# Mutating a minibinder against a Bacillales HIT domain protein

A histidine on a strand, the middle member of the triad that gives HIT proteins their name, marks this binding site. The target is a HIT domain-containing protein from Bacillales, and the binder is a 72-residue helical design whose C-terminal loop reaches that histidine.

Target sequence: MTASFTHKPEGYECPFCRVWGIEGPNQGTKQKEIIYQNEKVTAFIASKWWPNNKGHVLVVPNQHFENIFELPADYAVEIHRAAQLTAFAMKSTYGCDGISTRQHNEPAGNQDVWHYHLHVYPRYVNDQLYLTKGSQTDPDERSFYADKLRSWIKENI

Starting binder: NEEERKAYYQLAYLLMAGKISKEEARRRYEALRAKFGPKSKDPYVAVQMQKIEDALNGIEPNSPTADYYKPQ

Folding the sequences together gives this model.
Amino acid sequence: MTASFTHKPEGYECPFCRVWGIEGPNQGTKQKEIIYQNEKVTAFIASKWWPNNKGHVLVVPNQHFENIFELPADYAVEIHRAAQLTAFAMKSTYGCDGISTRQHNEPAGNQDVWHYHLHVYPRYVNDQLYLTKGSQTDPDERSFYADKLRSWIKENI
Amino acid sequence: NEEERKAYYQLAYLLMAGKISKEEARRRYEALRAKFGPKSKDPYVAVQMQKIEDALNGIEPNSPTADYYKPQ
């Protein structure tokens, strides 16, 4: 079996391996942003929000799989399940009008972090997700949104 | 080519992660452009070159995840 091509450079410190309990002890405040986690996947409130799509979620595998070409099927199933739970939680707690998912692969596919990640966005009529610009958020605001989704998920699974 | 790809991926990463200064990144970028040419037909390279140029010019990325290379 040959090694697949990798976009990650030498010495790459993956943000999603280190930050979400996959590696190391620096997990305290990031735990407040997690809405769902099992042995294969972690779902958490994203740190960058679009102005009309507050509290969107990232779902990542707990092992380093770079993109859609590397992601094993059993991880893909769990990512989909976590995204589905997230979508139900958003409908119930955010009252959004719809849900979008978004996943990027390779540079031309707009991938910036070389670890597979699936976005789950709450959508509203006329929210202009693709025409507006995202900005960094406050950790306390992220924790507030995480509490909504986490509580719903715990009560409904 | 593979050498060109690796060089630009490395530079983009170091710059976005704050591991080198903008001045050092600019010097390396210009050296790479001199070595491989000012433009690339390789889509992997062309996108990375644009990311580097944007960062050097103070243009904030409209990327959903680029900020994760820095403390949250």

Every structure and verdict here comes from computation, and no affinity has been measured. Mutations are always in the binder, and each candidate is built on and compared with the current lead, initially the starting design.

## Candidate 1: A66S

A66, in the binder's terminal loop, rests against target D112. With serine here, predicted affinity is about the same, and the mutation is not kept. S66 only grazes target K48 and D112. Binder T65 gains a hydrogen bond to that aspartate while binder K51 loses its salt bridge to it, so the changes may cancel.

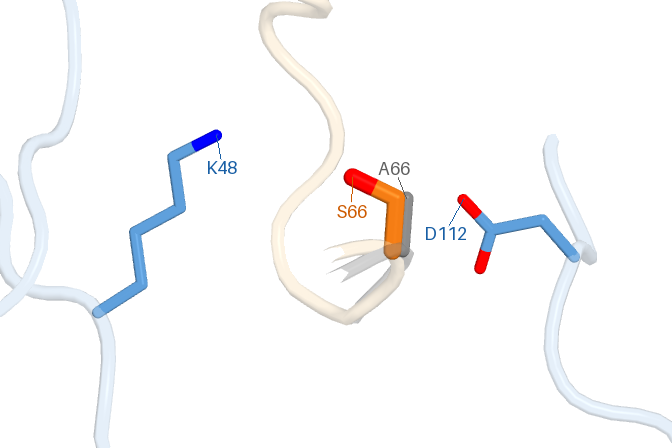
A66S beside target K48 and D112, with the old side chain gray, the new one orange and target residues blue. Each close-up shows one of several predicted models, with close polar atoms joined by dashes; the text follows the consensus of the predictions, so the two can differ.

## Candidate 2: Q48M

Q48, on the binder's third helix, lightly brushes target P107 and W114. Methionine leaves the prediction essentially level, so the current lead stays. M48 settles against target P107, but binder Y44 loses that contact, and binder Y9 and K51 lose hydrogen bonds. The new packing seems to be an even trade.

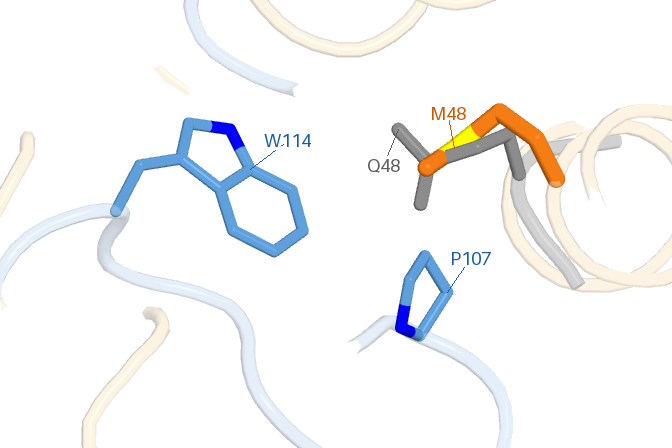
Q48M with target P107 and W114.

## Candidate 3: D67H

Binder loop residue D67 forms a salt bridge with target K48. Histidine is predicted to strengthen binding, and this candidate becomes the current lead. H67 hydrogen-bonds to target S47 and lies against K48 and Q136, while binder Q72 gains packing on the same serine. A ring that can both pack and hydrogen-bond appears to be worth more here than the charge pair.

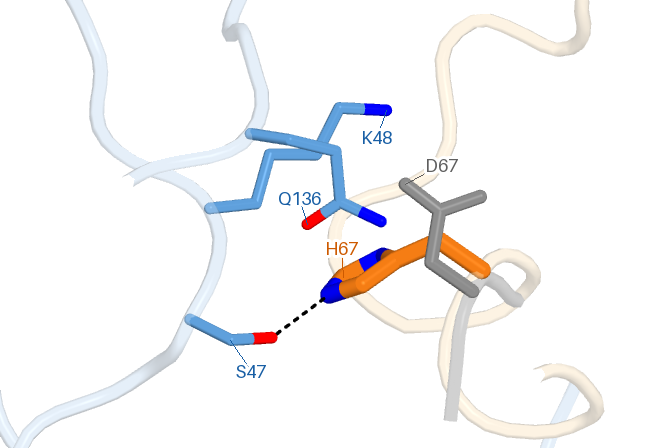
D67H with target S47, K48 and Q136.

## Candidate 4: Q48M, T65D and Y69F

Binder Q48 skims target W114, and binder T65 leans on target H117. Further along the loop, Y69 packs against target Y12, P15, D112 and V113, hydrogen-bonding to Y12 and the D112 backbone. Predicted affinity falls sharply. The model cannot place this binder reliably, so contacts offer no explanation. Q48M was neutral earlier, which casts suspicion on the loop mutations without separating them.

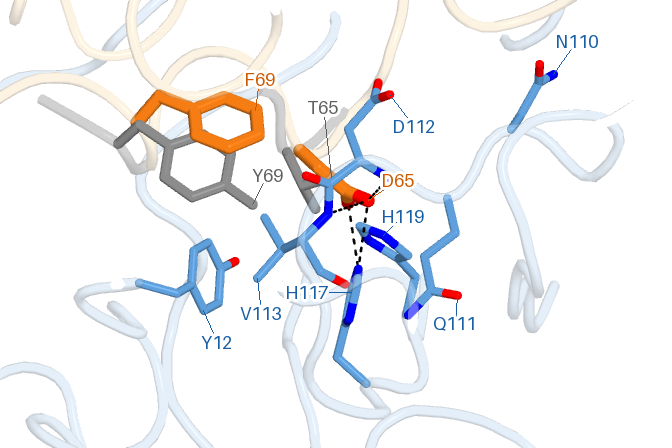
T65D and Y69F near target Y12, D112, V113, H117 and H119.

## Candidate 5: Y69I

Only binder Y69 changes, the tyrosine linking target Y12 to the D112 backbone. The isoleucine variant is expected to be a much weaker binder. I69 still touches target Y12 and V113, but loses the hydrogen bonds and the packing on P15 and D112. Binder K51 and Q72 also lose contacts. A short, branched side chain probably cannot span these target loops as tyrosine does.

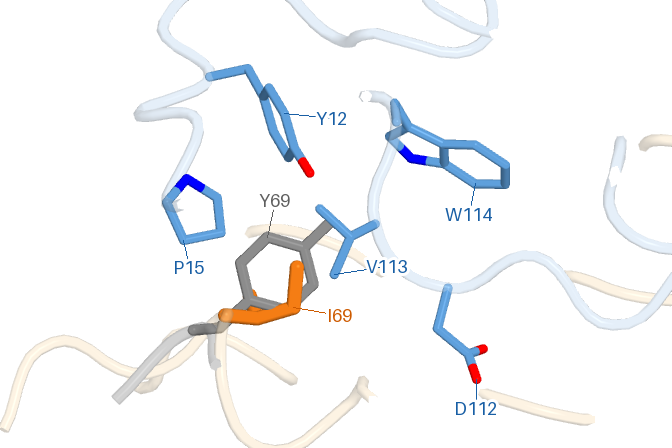
Y69I among target Y12, P15, D112 and V113.

## Candidate 6: Q10Y, Y13L and Y69E

On the binder's first helix, Q10 hydrogen-bonds to the backbone of target E10. Binder Y13 covers target P9 and Y12 and bonds to the E13 backbone, while binder Y69 bridges target Y12 and D112. This combination comes out far behind in the prediction. No dependable binding mode emerges. Losing aromatic packing and putting a carboxylate near target D112 are both plausible causes.

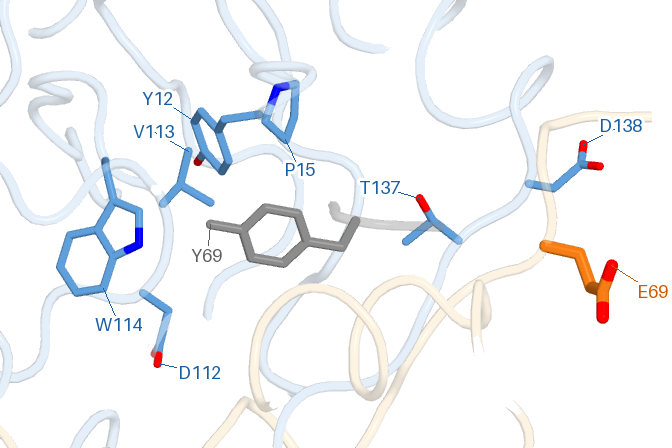
Y69E, overlaid on the earlier design's pose, near target Y12, P15, D112 and V113.

## Candidate 7: H67F

Binder H67 hydrogen-bonds to target S47 and contacts K48 and Q136. With phenylalanine, predicted affinity is much lower. F67 packs against target S47 and K48 but gives up the hydrogen bond and the Q136 contact, and extra packing by binder N62 and T65 does not compensate. Both histidine and aspartate make a polar interaction here, which suggests that a ring alone is insufficient.

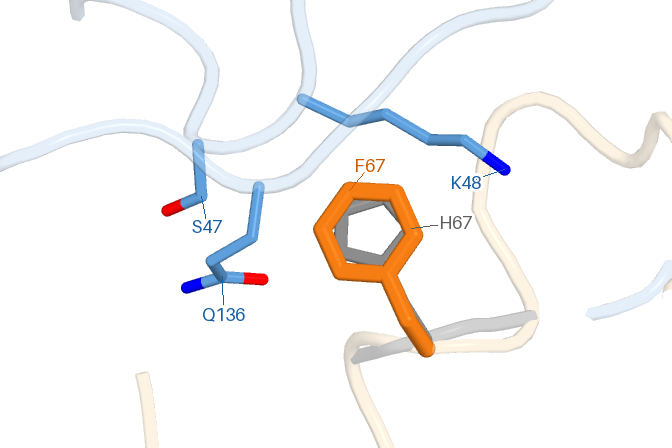
H67F with target S47, K48 and Q136.

## Candidate 8: Q10K, N62H and T65Y

Binder Q10 bonds to the target E10 backbone. In the binder's loop, N62 has no lasting partner and T65 touches target H117. Together, the mutations are predicted to weaken binding greatly. The modelled placement is too uncertain to interpret. Tyrosine may be too large for the space beside the target's histidines, but its effect is not isolated.

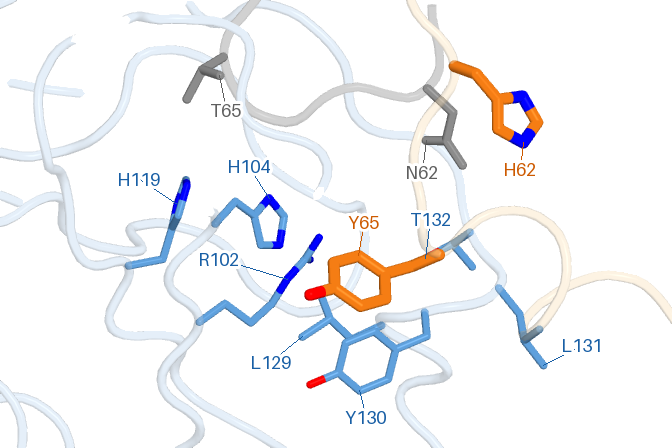
T65Y and N62H, overlaid on the earlier design's pose, near target R102, H104, H119 and Y130.

## Candidate 9: Q72I

The binder's terminal Q72 hydrogen-bonds to target S47 and Q136, and through its backbone to target R142. Predicted affinity hardly moves with isoleucine, and glutamine stays. I72 retains the backbone bond and the packing on target S47, so the glutamine's side-chain hydrogen bonds seem to contribute little.

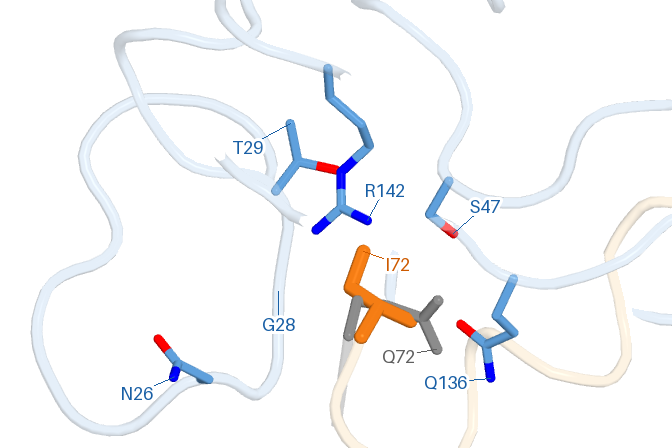
Q72I near target S47, Q136 and R142.

## Candidate 10: Y13H

Binder Y13 lies over target P9 and Y12 and bonds to the E13 backbone. Histidine puts the candidate far behind in the prediction. The complex no longer has a trustworthy arrangement. The smaller, more polar ring likely cannot supply both the coverage and the reach of tyrosine.

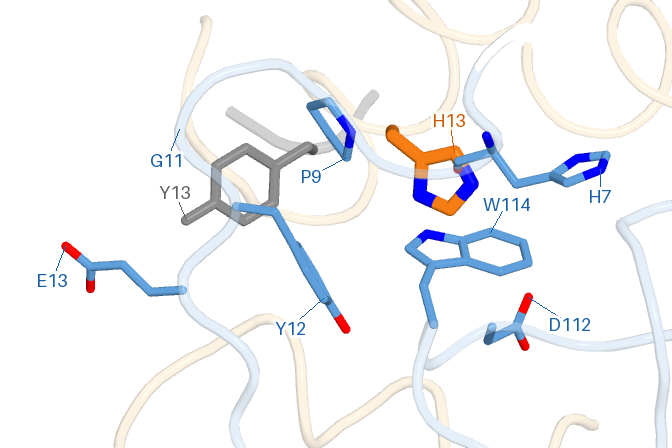
Y13H near target P9, Y12 and E13.

## Candidate 11: P64D, H67D and Y69F

Binder loop residue P64 sits against target W50 and H119. Binder H67 bonds to target S47, and binder Y69 to target Y12 and D112. Predicted affinity falls steeply. D64 adds a salt bridge to target R102 and a hydrogen bond to H104. D67 trades the bond to target S47 for the earlier K48 salt bridge, and F69 keeps most of its packing but no hydrogen bonds. The losses at 67 and 69 may outweigh any gain at 64.

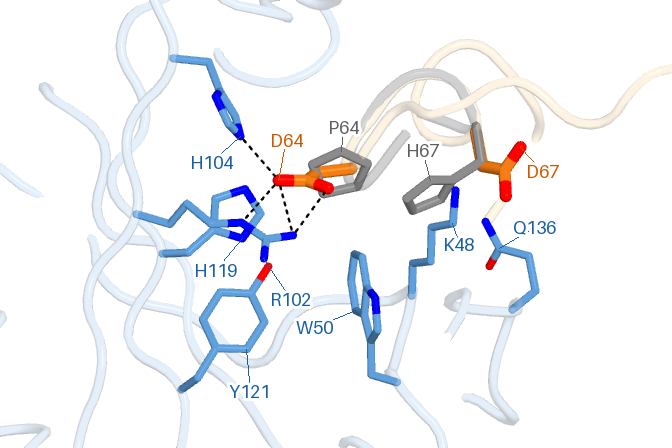
P64D and H67D with target K48, W50, R102, H104 and Q136.

## Candidate 12: P64Y

Tyrosine replaces the binder proline that contacts target W50 and H119. The result is expected to be a weaker binder. Y64 keeps target W50, packs against R102 and H104, and hydrogen-bonds to R102, but leaves H119. These contacts do not readily explain the decline, though added bulk or the loss of proline's rigidity might.

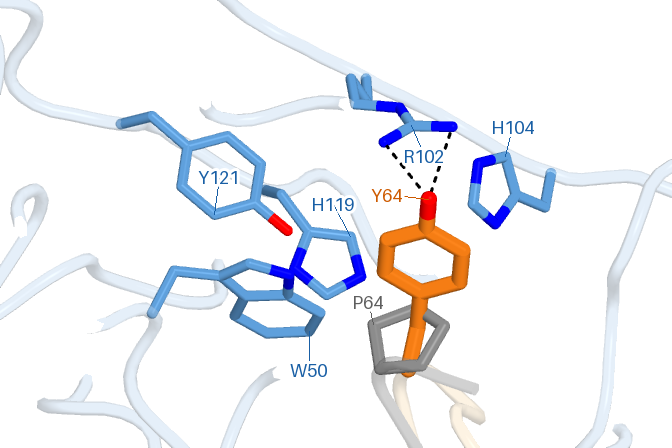
P64Y with target W50, R102, H104 and H119.

## Candidate 13: Y69S

Binder Y69 fills the space among target Y12, P15, D112 and V113. Serine is predicted to weaken binding severely. The model finds no convincing way to dock this variant. Serine retains a hydroxyl, but presumably needs the ring to deliver it to the same partners and to provide packing.

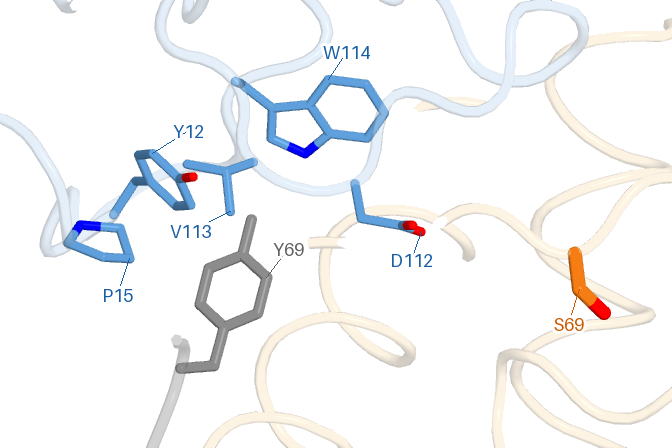
Y69S, overlaid on the earlier design's pose, among target Y12, P15, D112 and V113.

## Candidate 14: T65D, H67D and Y69F

Binder T65 touches target H117, binder H67 bonds to target S47, and binder Y69 bonds to target Y12 and D112. Predicted affinity is far lower after these mutations. D65 hydrogen-bonds to target H117 and the D112 backbone, but sits near that aspartate's negative charge. D67 pairs with target K48, F69 lacks the tyrosine's hydrogen bonds, and binder Y68 loses a bond to target S47. H67D and Y69F also occur in candidate 11, making them a plausible common cause.

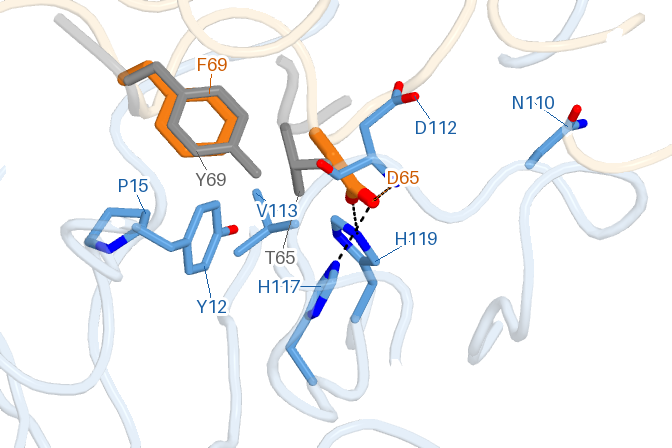
Y69F and T65D with target Y12, P15, D112, V113 and H117.

## Candidate 15: K19R, Y44W and A66N

In the binder's loops, K19 pairs with target E13 and A66 touches target D112. Y44, on the third helix, contacts target F5, H7, E106 and P107 and hydrogen-bonds to E106. This candidate is expected to be a far weaker binder. Its position on the target is unresolved. Each replacement is larger, so crowding is possible, but no single mutation can be blamed.

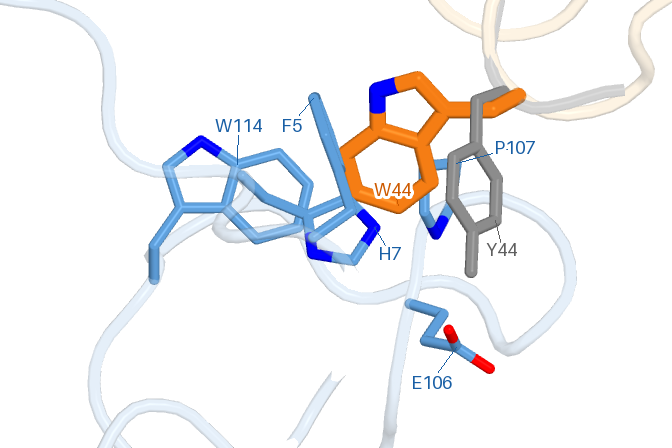
Y44W, overlaid on the earlier design's pose, near target F5, H7, E106 and P107.

## Candidate 16: Y68V

Binder loop residue Y68 nestles among target P15, F16, S47 and L58, hydrogen-bonding to the side chain and backbone of S47. With valine, predicted affinity falls a long way. No reliable complex is obtained. Valine is probably too short to fill this largely hydrophobic pocket, and it has no hydroxyl for the serine.

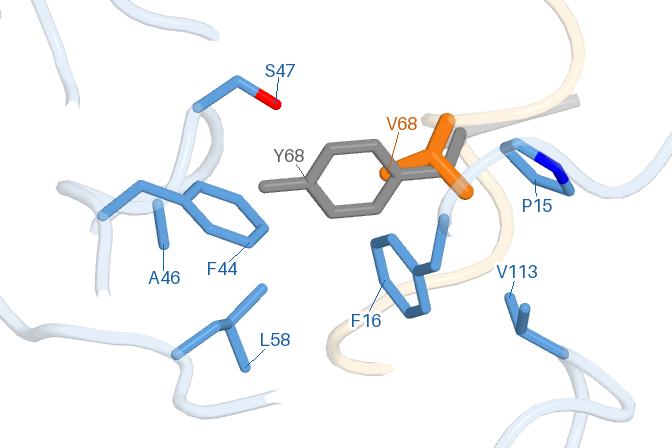
Y68V among target P15, F16, F44, S47 and L58.

## Candidate 17: Y44N, P64D and T65D

Binder Y44 contacts target F5, H7, E106 and P107. Binder P64 rests on target W50 and H119, and binder T65 on target H117. The candidate comes out ahead in the prediction and becomes the current lead.

N44 retains target H7 and P107 and hydrogen-bonds to the A108 backbone. D64 keeps target W50, forms a salt bridge with R102 and bonds to H104, while D65 bonds to target H117 and H119. Elsewhere, binder R5 and Q48 gain contacts, and binder Y9 leaves target F5. Carboxylates plausibly suit this cluster of arginine and histidines. Each aspartate has also appeared in losing combinations, always with Y69F, so context seems to matter and the credit belongs to the set.

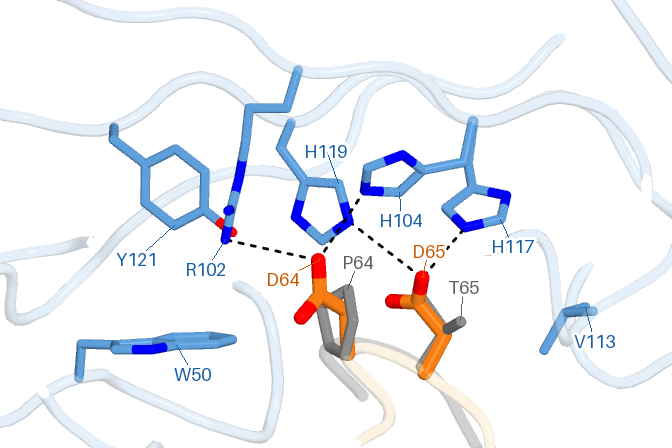
P64D and T65D with target W50, R102, H104, H117 and H119.

## Candidate 18: K6Q

K6, on the binder's first helix, has no persistent target contact. Predicted affinity rises with glutamine, and the mutation is kept. Q6 hydrogen-bonds to the backbone of target E10, which may help secure the helix against the target's N-terminal loop. The gain comes even though binder D65 now lies near the like charge of target D112.

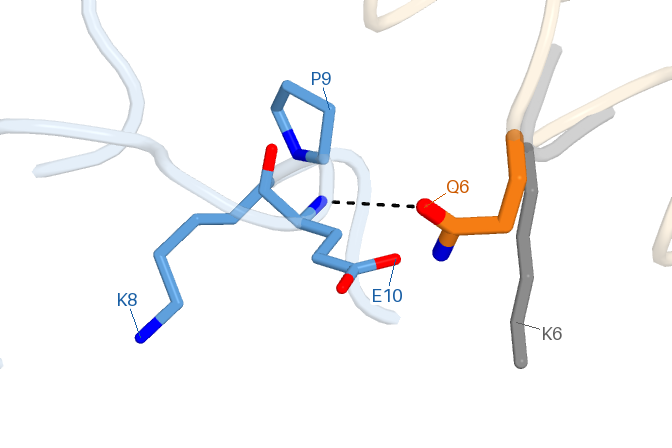
K6Q with target K8, P9 and E10.

## The resulting design

Candidate 18 is the best overall, carrying K6Q, Y44N, P64D, T65D and D67H. Its predicted affinity is far higher than that of the starting design, and its interface is modelled with confidence.

Final binder: NEEERQAYYQLAYLLMAGKISKEEARRRYEALRAKFGPKSKDPNVAVQMQKIEDALNGIEPNSDDAHYYKPQ

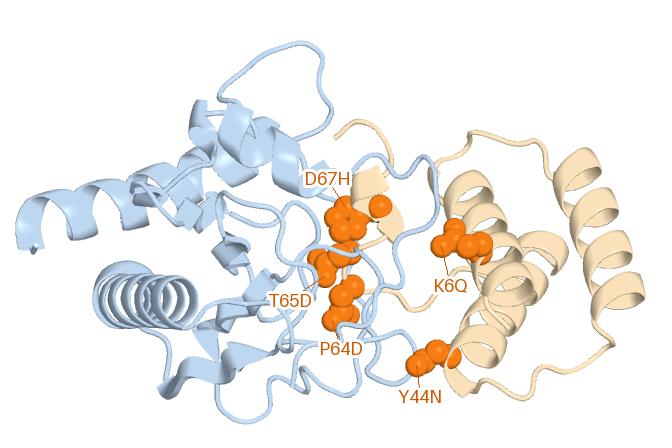
The whole final complex, with the target pale blue, the binder pale orange and side chains that differ from the start as orange spheres.

## What this target wants from a binder

The predictions favor tyrosines at binder positions 13, 68 and 69, where each combines ring packing with hydrogen bonding. Y13 covers target P9 and Y12, Y68 fills the pocket by target F16 and L58, and Y69 links target Y12 to D112. At binder position 67 they favor histidine, which packs while bonding to target S47.

Near target R102, H104, H117 and H119, the favored arrangement has small acidic side chains at binder positions 64 and 65, although its benefit is seen only together with asparagine at 44. Glutamine at binder position 6 adds a useful bond to the target backbone. Binder positions 48, 66 and 72 tolerate the single mutations tried, without gain.

The predictions argue against shrinking the anchoring tyrosines, placing a purely nonpolar ring at 67 or adding a bulky ring at 64. Removing the hydroxyl at 69 also looks risky, though phenylalanine is tested there only alongside other mutations.